# Fitting a minibinder to a DUF4426 protein

A glutamate sits on a strand of the DUF4426 domain-containing protein from Sphingobacterium, placing a negative charge beside a patch of leucine, histidine and tyrosine. This is the site for a 68-residue minibinder. All structures and binding effects described here are computed, and none has been measured.

Target sequence: MLFLGGGFVKAQSADSLLVVDDIQFDVKEFHVDEPKHELVINLFAISYSKNPREYKMNTFSTQVLDQKKQSHFFSTIQMGNVLVKFEDKQNYLHYLLEEDKPVDIQVVIKDWKKTDKPVMIKLVFESSTEEGEFLEVPISLKK

Starting binder: MERVELLEAKPYMRGDIERQLLDLEVTDEDGDTRVINVIHPYIEGVEVGDEYALIINRDMTIFSFDKL

Backbone model:
């Protein structure tokens, strides 16, 4: 009698990758820099589009939610070499993503209270297929 | 008005429209620098290292871009 373990070859566990509009987003880590009272969130984005893909982030709509359901604006967003500061009043961050090349994104929130816990970051960016249409990508922050 | 230095100009196609990424170093009045990206219709004759006077709208479209 031949035993086949499980009878089927199953795919690996479900992929937890978050892919929206051909862009993979992953949170690398986040922490509070306690001496500076700053929340730091490090992510990366990878485009799977065959051609260079425009990334137009809506900066003010991109926000962090805390455990009290309060939303926080960024203080700085850095994407690759590009830096946007809140005081610059730039509505968008532009970046050109190339196929399969990870790009680091760092979001910093100053004056972060020690008693607050970030629970989600919402990334907001323009759809590749329809100008003026913005996609919202909520990403859980878990430790 | 910002004084900027061109760090990179990368032409590309969005569909059948020719566009150009401009990677610009902005220097403020205190001498601090930051980099921005601007997507613009193709511009001939820009060179890396050239400096420009930039007026940019809040939606990141160029109002004026004049070589210094």
């Amino acid at each position: 009698m031949l035993f086949l373990g499980g009878g089927f070859v199953k795919a690996q566990s479900a992929d937890s990758l978050l892919v929206v509009d051909d862009i993979q987003f992953d949170v690398k880590e986040f922490h509070v820099d306690e001496p500076k009272h700053e929340l730091v969130i490090n992510l990366f984005a990878i485009s799977y589009s065959k051609n260079p893909r425009e990334y137009k982030m809506n900066t003010f709509s991109t926000q962090v939610l805390d455990q009290k359901k309060q939303s926080h604006f960024f203080s700085t967003i850095q994407m690759g070499n590009v830096l946007v500061k809140f005081e610059d009043k730039q509505n968008y961050l532009h970046y050109l993503l190339e196929e399969d090349k990870p790009v680091d994104i760092q979001v910093v929130i100053k004056d972060w209270k020690k008693t607050d816990k970030p629970v989600m970051i919402k990334l907001v960016f323009e759809s590749s297929t329809e100008e003026g249409e913005f996609l919202e990508v909520p990403i859980s922050l878990k430790k | 008005m910002e004084r900027v230095e061109l760090l990179e100009a990368k032409p590309y196609m969005r569909g059948d429209i020719e566009r150009q990424l401009l990677d610009l170093e902005v220097t403020d009045e205190d001498g601090d620098t930051r980099v921005i990206n601007v997507i613009h219709p193709y511009i001939e004759g820009v060179e890396v290292g050239d400096e420009y006077a930039l007026i940019i709208n809040r939606d990141m479209t160029i109002f004026s871009f004049d070589k210094l």

That glutamate is the target's E54, and the patch runs from H94 to L96. Every replacement is made in the binder, and each variant is built from and compared with the running best, initially the starting design.

## I39V

Problem: What does trimming isoleucine to valine on the binder's third strand do?

Solution: I39V is predicted to diminish binding. Isoleucine lies against the target's E54 and H94, while valine reaches only H94. Contacts elsewhere shift both ways, but the shorter reach is a plausible cause.

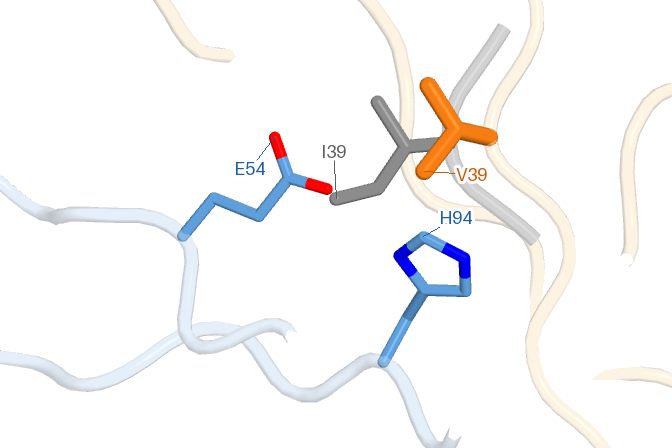
I39V near target E54 and H94, with the old side chain gray, the new one orange and target residues blue. The close-ups each come from a single predicted structure, whose polar contacts are dashed; the text follows the consensus of the predictions, so the two can differ.

## K10A

Problem: How does alanine compare with lysine on the first strand?

Solution: K10A is a large predicted loss. Lysine forms a salt bridge with target E98, and the alanine variant cannot be placed reliably on the target. Losing that charge pair probably contributes.

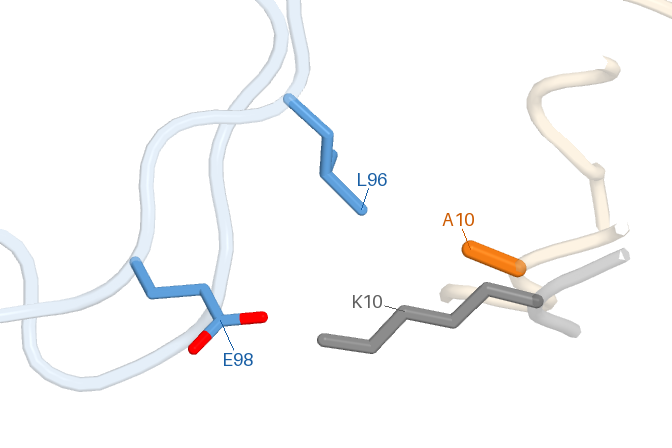
K10A with target L96 and E98.

## N37Y

Problem: What happens when a third-strand asparagine becomes tyrosine?

Solution: N37Y is expected to reduce affinity sharply. Asparagine nestles against target V82 and H94, whereas tyrosine leaves the binding arrangement uncertain. The ring may be too large for that space.

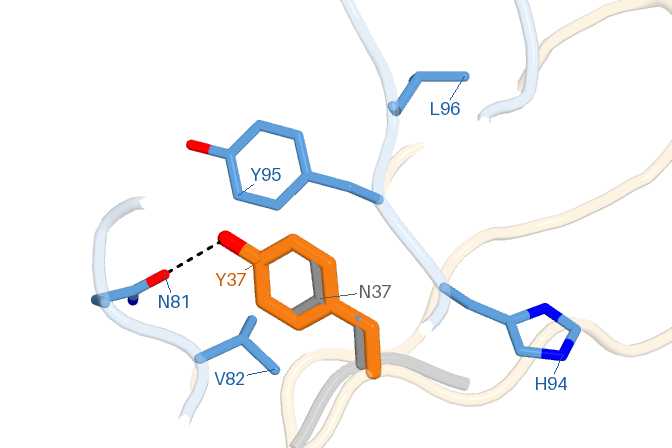
N37Y among target N81, V82, H94, Y95 and L96.

## D59S

Problem: How does serine fare in place of a loop aspartate?

Solution: D59S is a poorer predicted binder. Serine keeps aspartate's contact with target Y92 and adds a hydrogen bond to target N91. Elsewhere, binder R34 gains a hydrogen bond and binder R14 loses one, so the contacts offer no clear explanation.

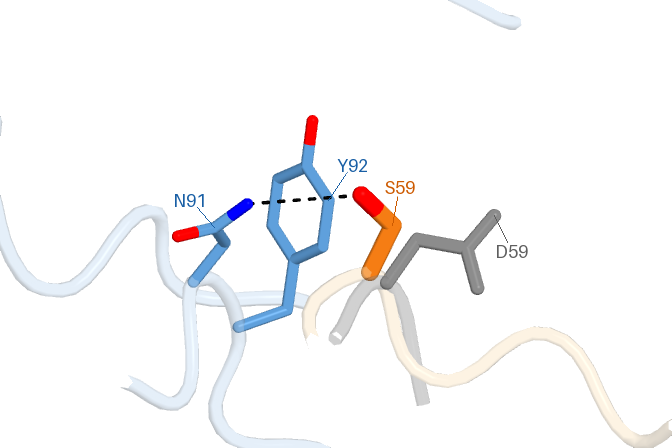
D59S beside target N91 and Y92.

## V35W

Problem: What follows from exchanging a third-strand valine for tryptophan?

Solution: V35W is expected to be a much weaker binder. Both residues touch target N81 and form a backbone hydrogen bond with target L83, though binder R58 no longer rests against target K89. Tryptophan's bulk may disturb the fit, but these small shifts hardly explain the drop.

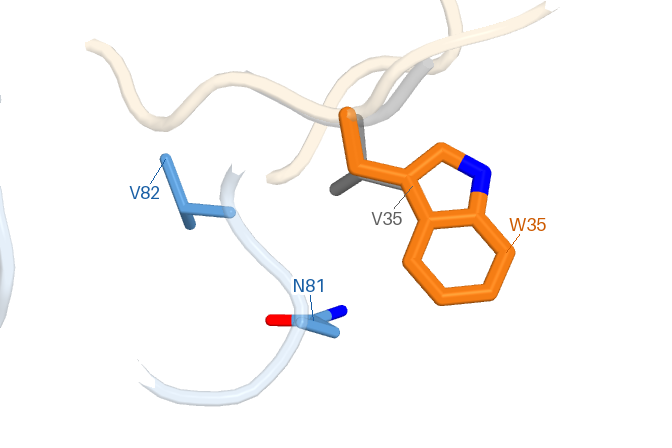
V35W next to target N81 and V82.

## V35I and F65I

Problem: What about isoleucine at both this position and position 65 on the fifth strand?

Solution: V35I with F65I is predicted to boost binding, and the pair becomes the running best. I35 keeps valine's contacts, and neither residue at 65 steadily touches the target. Binder K10 now meets target L96, and binder N37 and D59 gain hydrogen bonds to the target's H94 backbone and N91, respectively. Binder M60 leaves target Y92. Neither replacement can be credited alone.

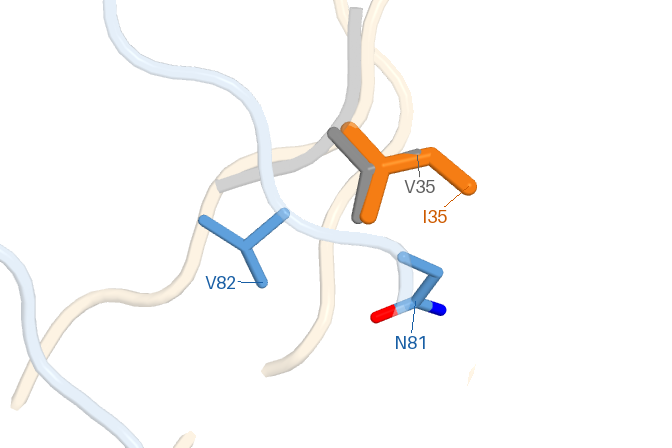
V35I next to target N81 and V82.

## Y12Q

Problem: How does glutamine compare with the first strand's tyrosine?

Solution: Y12Q is predicted to diminish binding greatly. Tyrosine hydrogen-bonds to target E54 and lies against both it and target L96. With glutamine, no dependable complex emerges, suggesting that a polar tip alone cannot do the job.

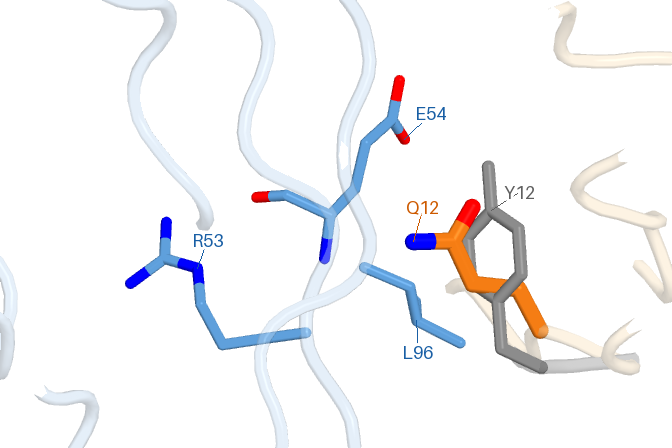
Y12Q overlaid on the earlier design's pose, with target R53, E54 and L96.

## R14V

Problem: What does valine do in place of arginine at position 14 on that strand?

Solution: R14V is a far poorer predicted binder. Arginine forms salt bridges with target E54 and E126, hydrogen-bonds to the target's S127 backbone and touches its S128. The variant's placement is uncertain, probably because valine has neither the charge nor the reach.

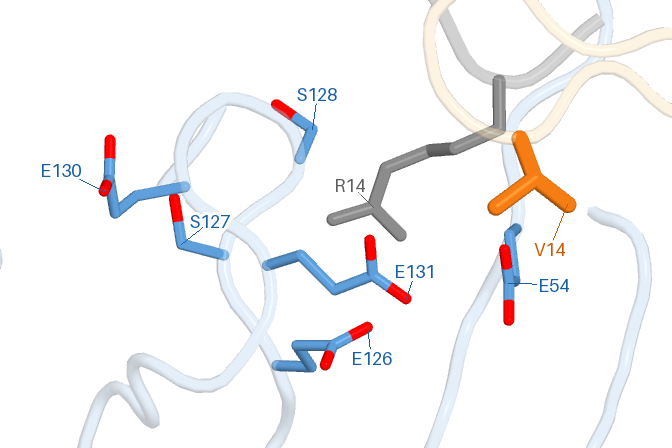
R14V overlaid on the earlier design's pose, near target E54, E126, S127 and S128.

## L21F

Problem: What happens when a second-strand leucine becomes phenylalanine?

Solution: L21F is expected to reduce affinity substantially. Leucine rests on target Y95 and L96, and the ring also reaches target H94. However, binder D23 and N37 lose their hydrogen bonds to the target's N81 and H94 backbone. The extra bulk may push these polar partners apart.

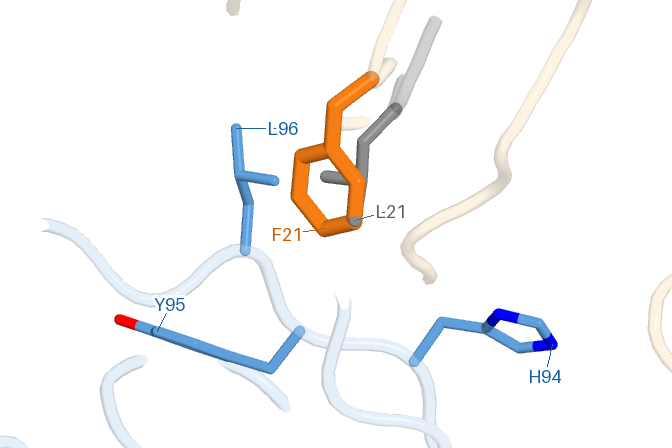
L21F against target H94, Y95 and L96.

## N37Y, with I35 and I65 present

Problem: How does tyrosine at 37 fare in the current running best?

Solution: N37Y is again a large predicted loss. Here asparagine hydrogen-bonds to the target's H94 backbone as well as touching its V82 and H94. Tyrosine once more yields no trustworthy arrangement, consistent with a site suited to a small polar group.

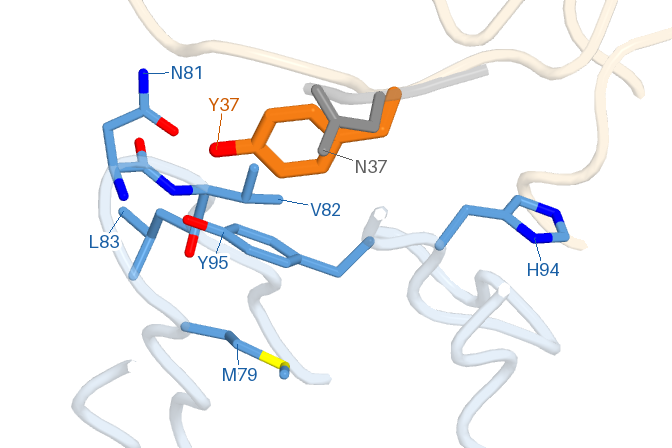
N37Y overlaid on the earlier design's pose, near target V82, L83, H94 and Y95.

## R19N

Problem: What comes of exchanging a second-strand arginine for asparagine?

Solution: R19N is expected to be a far weaker binder. Arginine pairs with target E54 and E131, and without it the binder's position is unresolved. A short, neutral amide probably cannot serve those acids as arginine does.

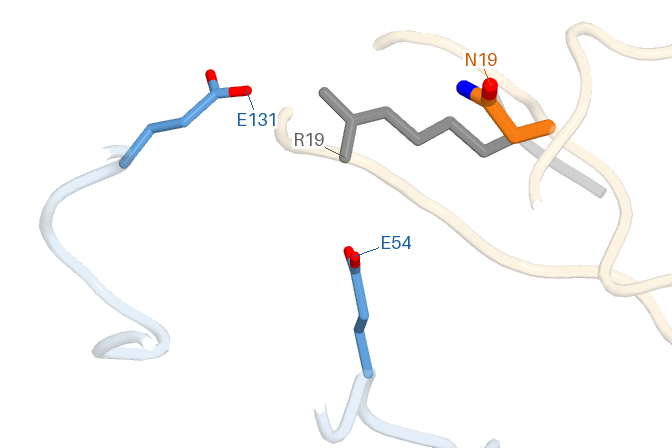
R19N overlaid on the earlier design's pose, with target E54 and E131.

## L21F and I39V

Problem: What if position 21 grows while position 39 shrinks?

Solution: L21F with I39V is predicted to diminish binding steeply. The original leucine covers target Y95 and L96, and the isoleucine target E54 and H94. The variant has no reliable placement, so there is no sign that the smaller residue makes room for the larger.

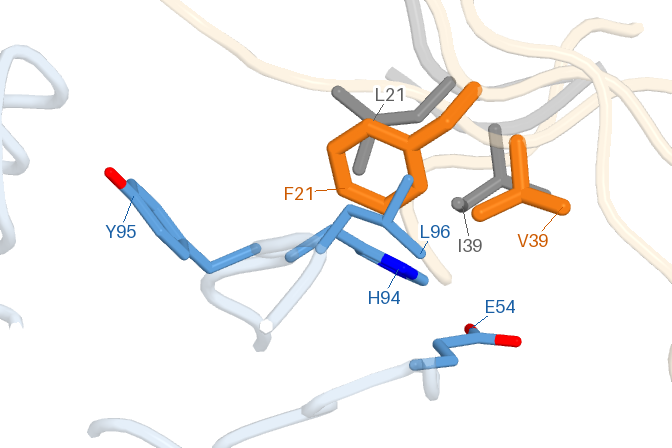
L21F and I39V with target E54, H94, Y95 and L96.

## Y12M

Problem: How does methionine fare at position 12?

Solution: Y12M is a much poorer predicted binder. Methionine is hydrophobic but cannot donate tyrosine's hydrogen bond to target E54, and the modelled complex becomes doubtful. Together with glutamine's result, this suggests that the site favors ring and hydroxyl combined.

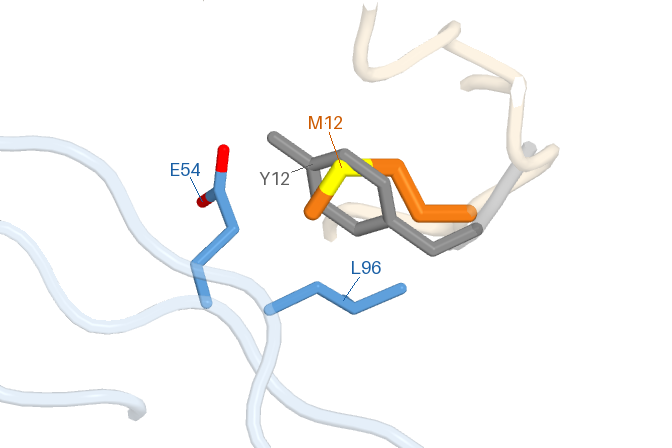
Y12M beside target E54 and L96.

## R14Y

Problem: What does tyrosine do at position 14?

Solution: R14Y is expected to reduce affinity greatly. No convincing arrangement replaces arginine's links to target E54, E126 and S127. Tyrosine is large and can donate a hydrogen bond, which points to positive charge as a likely missing ingredient.

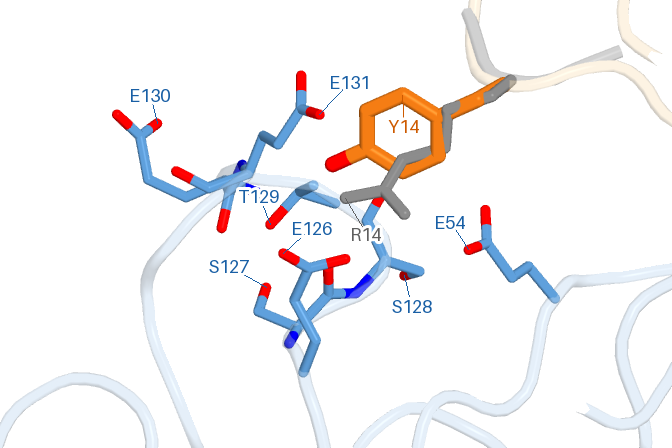
R14Y overlaid on the earlier design's pose, with target E54 and E126 through E131.

## R14F and L21F

Problem: What happens with phenylalanine at both 14 and 21?

Solution: R14F with L21F brings a large predicted loss. Phenylalanine cannot form arginine's salt bridges with target E54 and E126, and where this variant sits is unclear. Since L21F alone already fares badly, the share due to R14F is unknown.

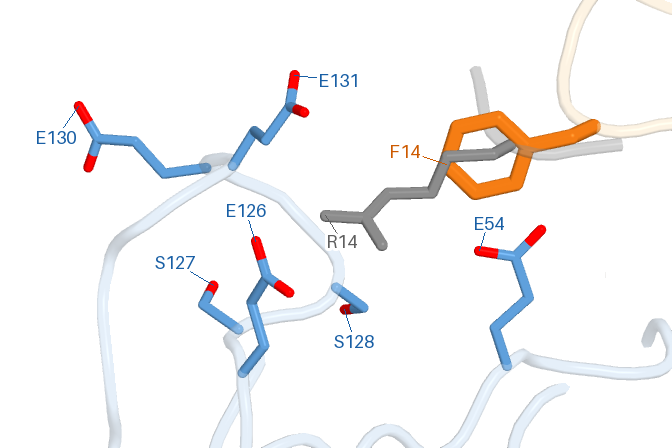
R14F near target E54, E126, S127 and S128.

## I17K

Problem: How does lysine compare with isoleucine on the second strand?

Solution: I17K is expected to enhance affinity and joins the running best. Neither side chain holds a steady target contact in this comparison. Binder M60 regains target Y92, while binder N37 loses its hydrogen bond to the target's H94 backbone. Attraction to the acidic surface may help, although the contacts do not establish it.

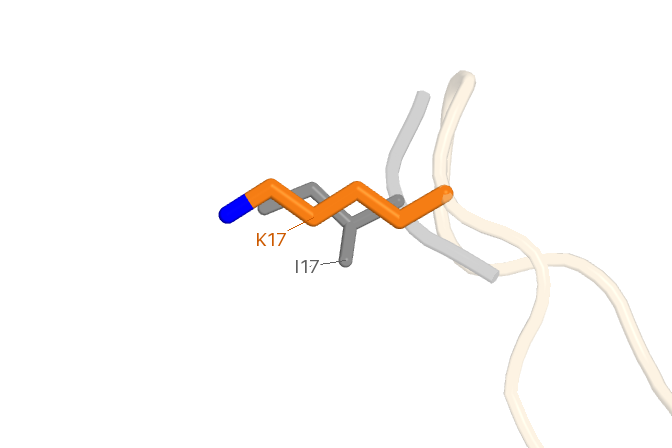
I17K, with no target residue close enough to be drawn.

## I39L

Problem: What does leucine, an isomer of isoleucine, do at position 39?

Solution: I39L is predicted to diminish binding severely. Like valine, leucine keeps target H94 but loses target E54. Despite new contacts elsewhere, binder K10 loses its salt bridge, and binder D23 and R34 lose hydrogen bonds. Branching appears to matter as well as size.

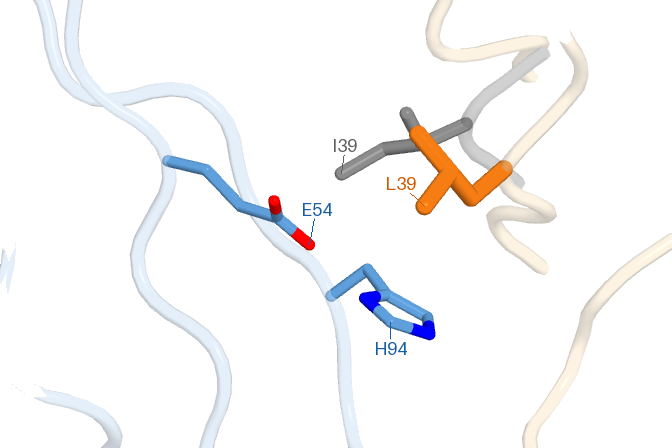
I39L with target E54 and H94.

## I36L

Problem: How does the same exchange play out at position 36 on the third strand?

Solution: I36L is expected to be a much weaker binder. Isoleucine only grazes target V82 and Q90, and leucine just Q90. Binder K17 gains a salt bridge with target E131, but binder R34 loses its hydrogen bond to target Q90 and binder M60 leaves target Y92. The effect may be indirect, through the strand's positioning.

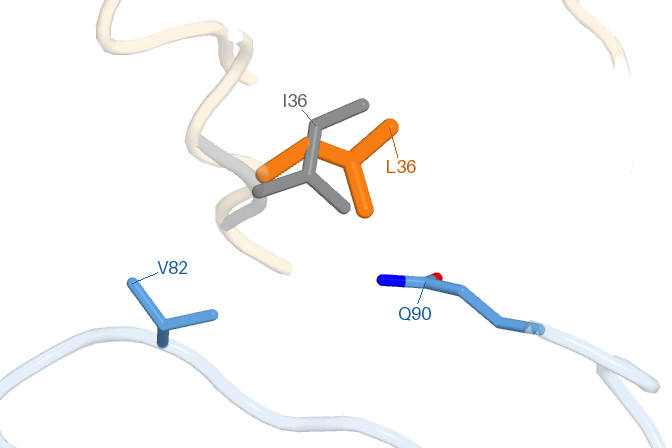
I36L near target V82 and Q90.

## D23N

Problem: What follows when a second-strand aspartate becomes neutral asparagine?

Solution: D23N is a predicted gain and is carried forward. Both residues hydrogen-bond to target N81. Binder N37 and D59 gain hydrogen bonds to target H94, while binder R34 and M60 lose their links to target Q90 and Y92. Shedding a negative charge while keeping the hydrogen bond may suit this acidic site.

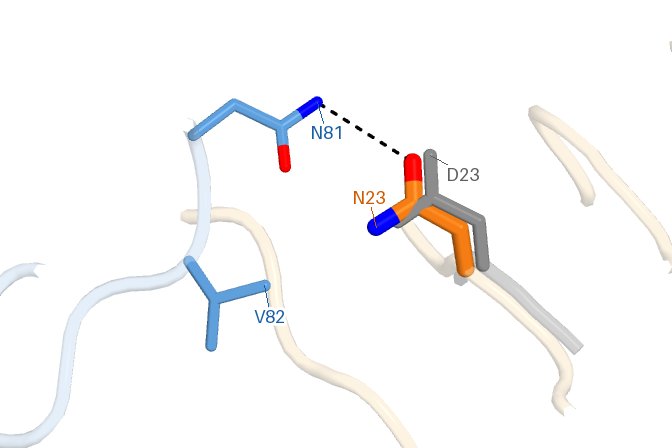
D23N beside target N81 and V82.

## The design with I17K, D23N, V35I and F65I

The overall best carries these four replacements and is expected to be a far stronger binder than the start. Its interface is modelled with confidence, and here binder K17 does form a salt bridge with target E131.

Final binder: MERVELLEAKPYMRGDKERQLLNLEVTDEDGDTRIINVIHPYIEGVEVGDEYALIINRDMTIFSIDKL

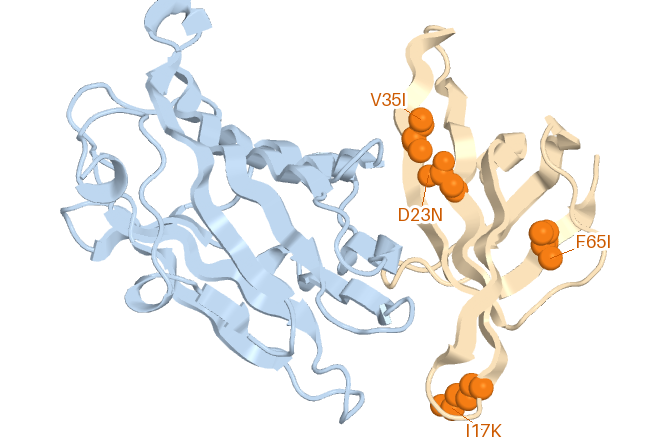
The whole final complex, with the target pale blue, the binder pale orange and side chains that differ from the start as orange spheres.

## What this target wants from a binder

The predictions favor long, positive side chains facing the target's acids: binder R14 and R19 around target E54, E126 and E131, and binder K10 opposite target E98. Lysine at 17 and neutral asparagine at 23 fit the same trend, though D59S shows that removing an acid is not always favored.

Around the target's H94 to L96 patch, they favor a close match in shape, with binder Y12, L21, N37 and I39. Binder position 35 pairs its backbone with target L83 and suits a modest branched side chain, with isoleucine tested only alongside F65I. Its neighbor I36 is best retained despite little direct contact.

The predictions argue against removing the charges at binder positions 10, 14 and 19, giving up the tyrosine at 12, putting aromatic rings at 21, 35 or 37, and treating leucine as interchangeable with isoleucine at 36 or 39.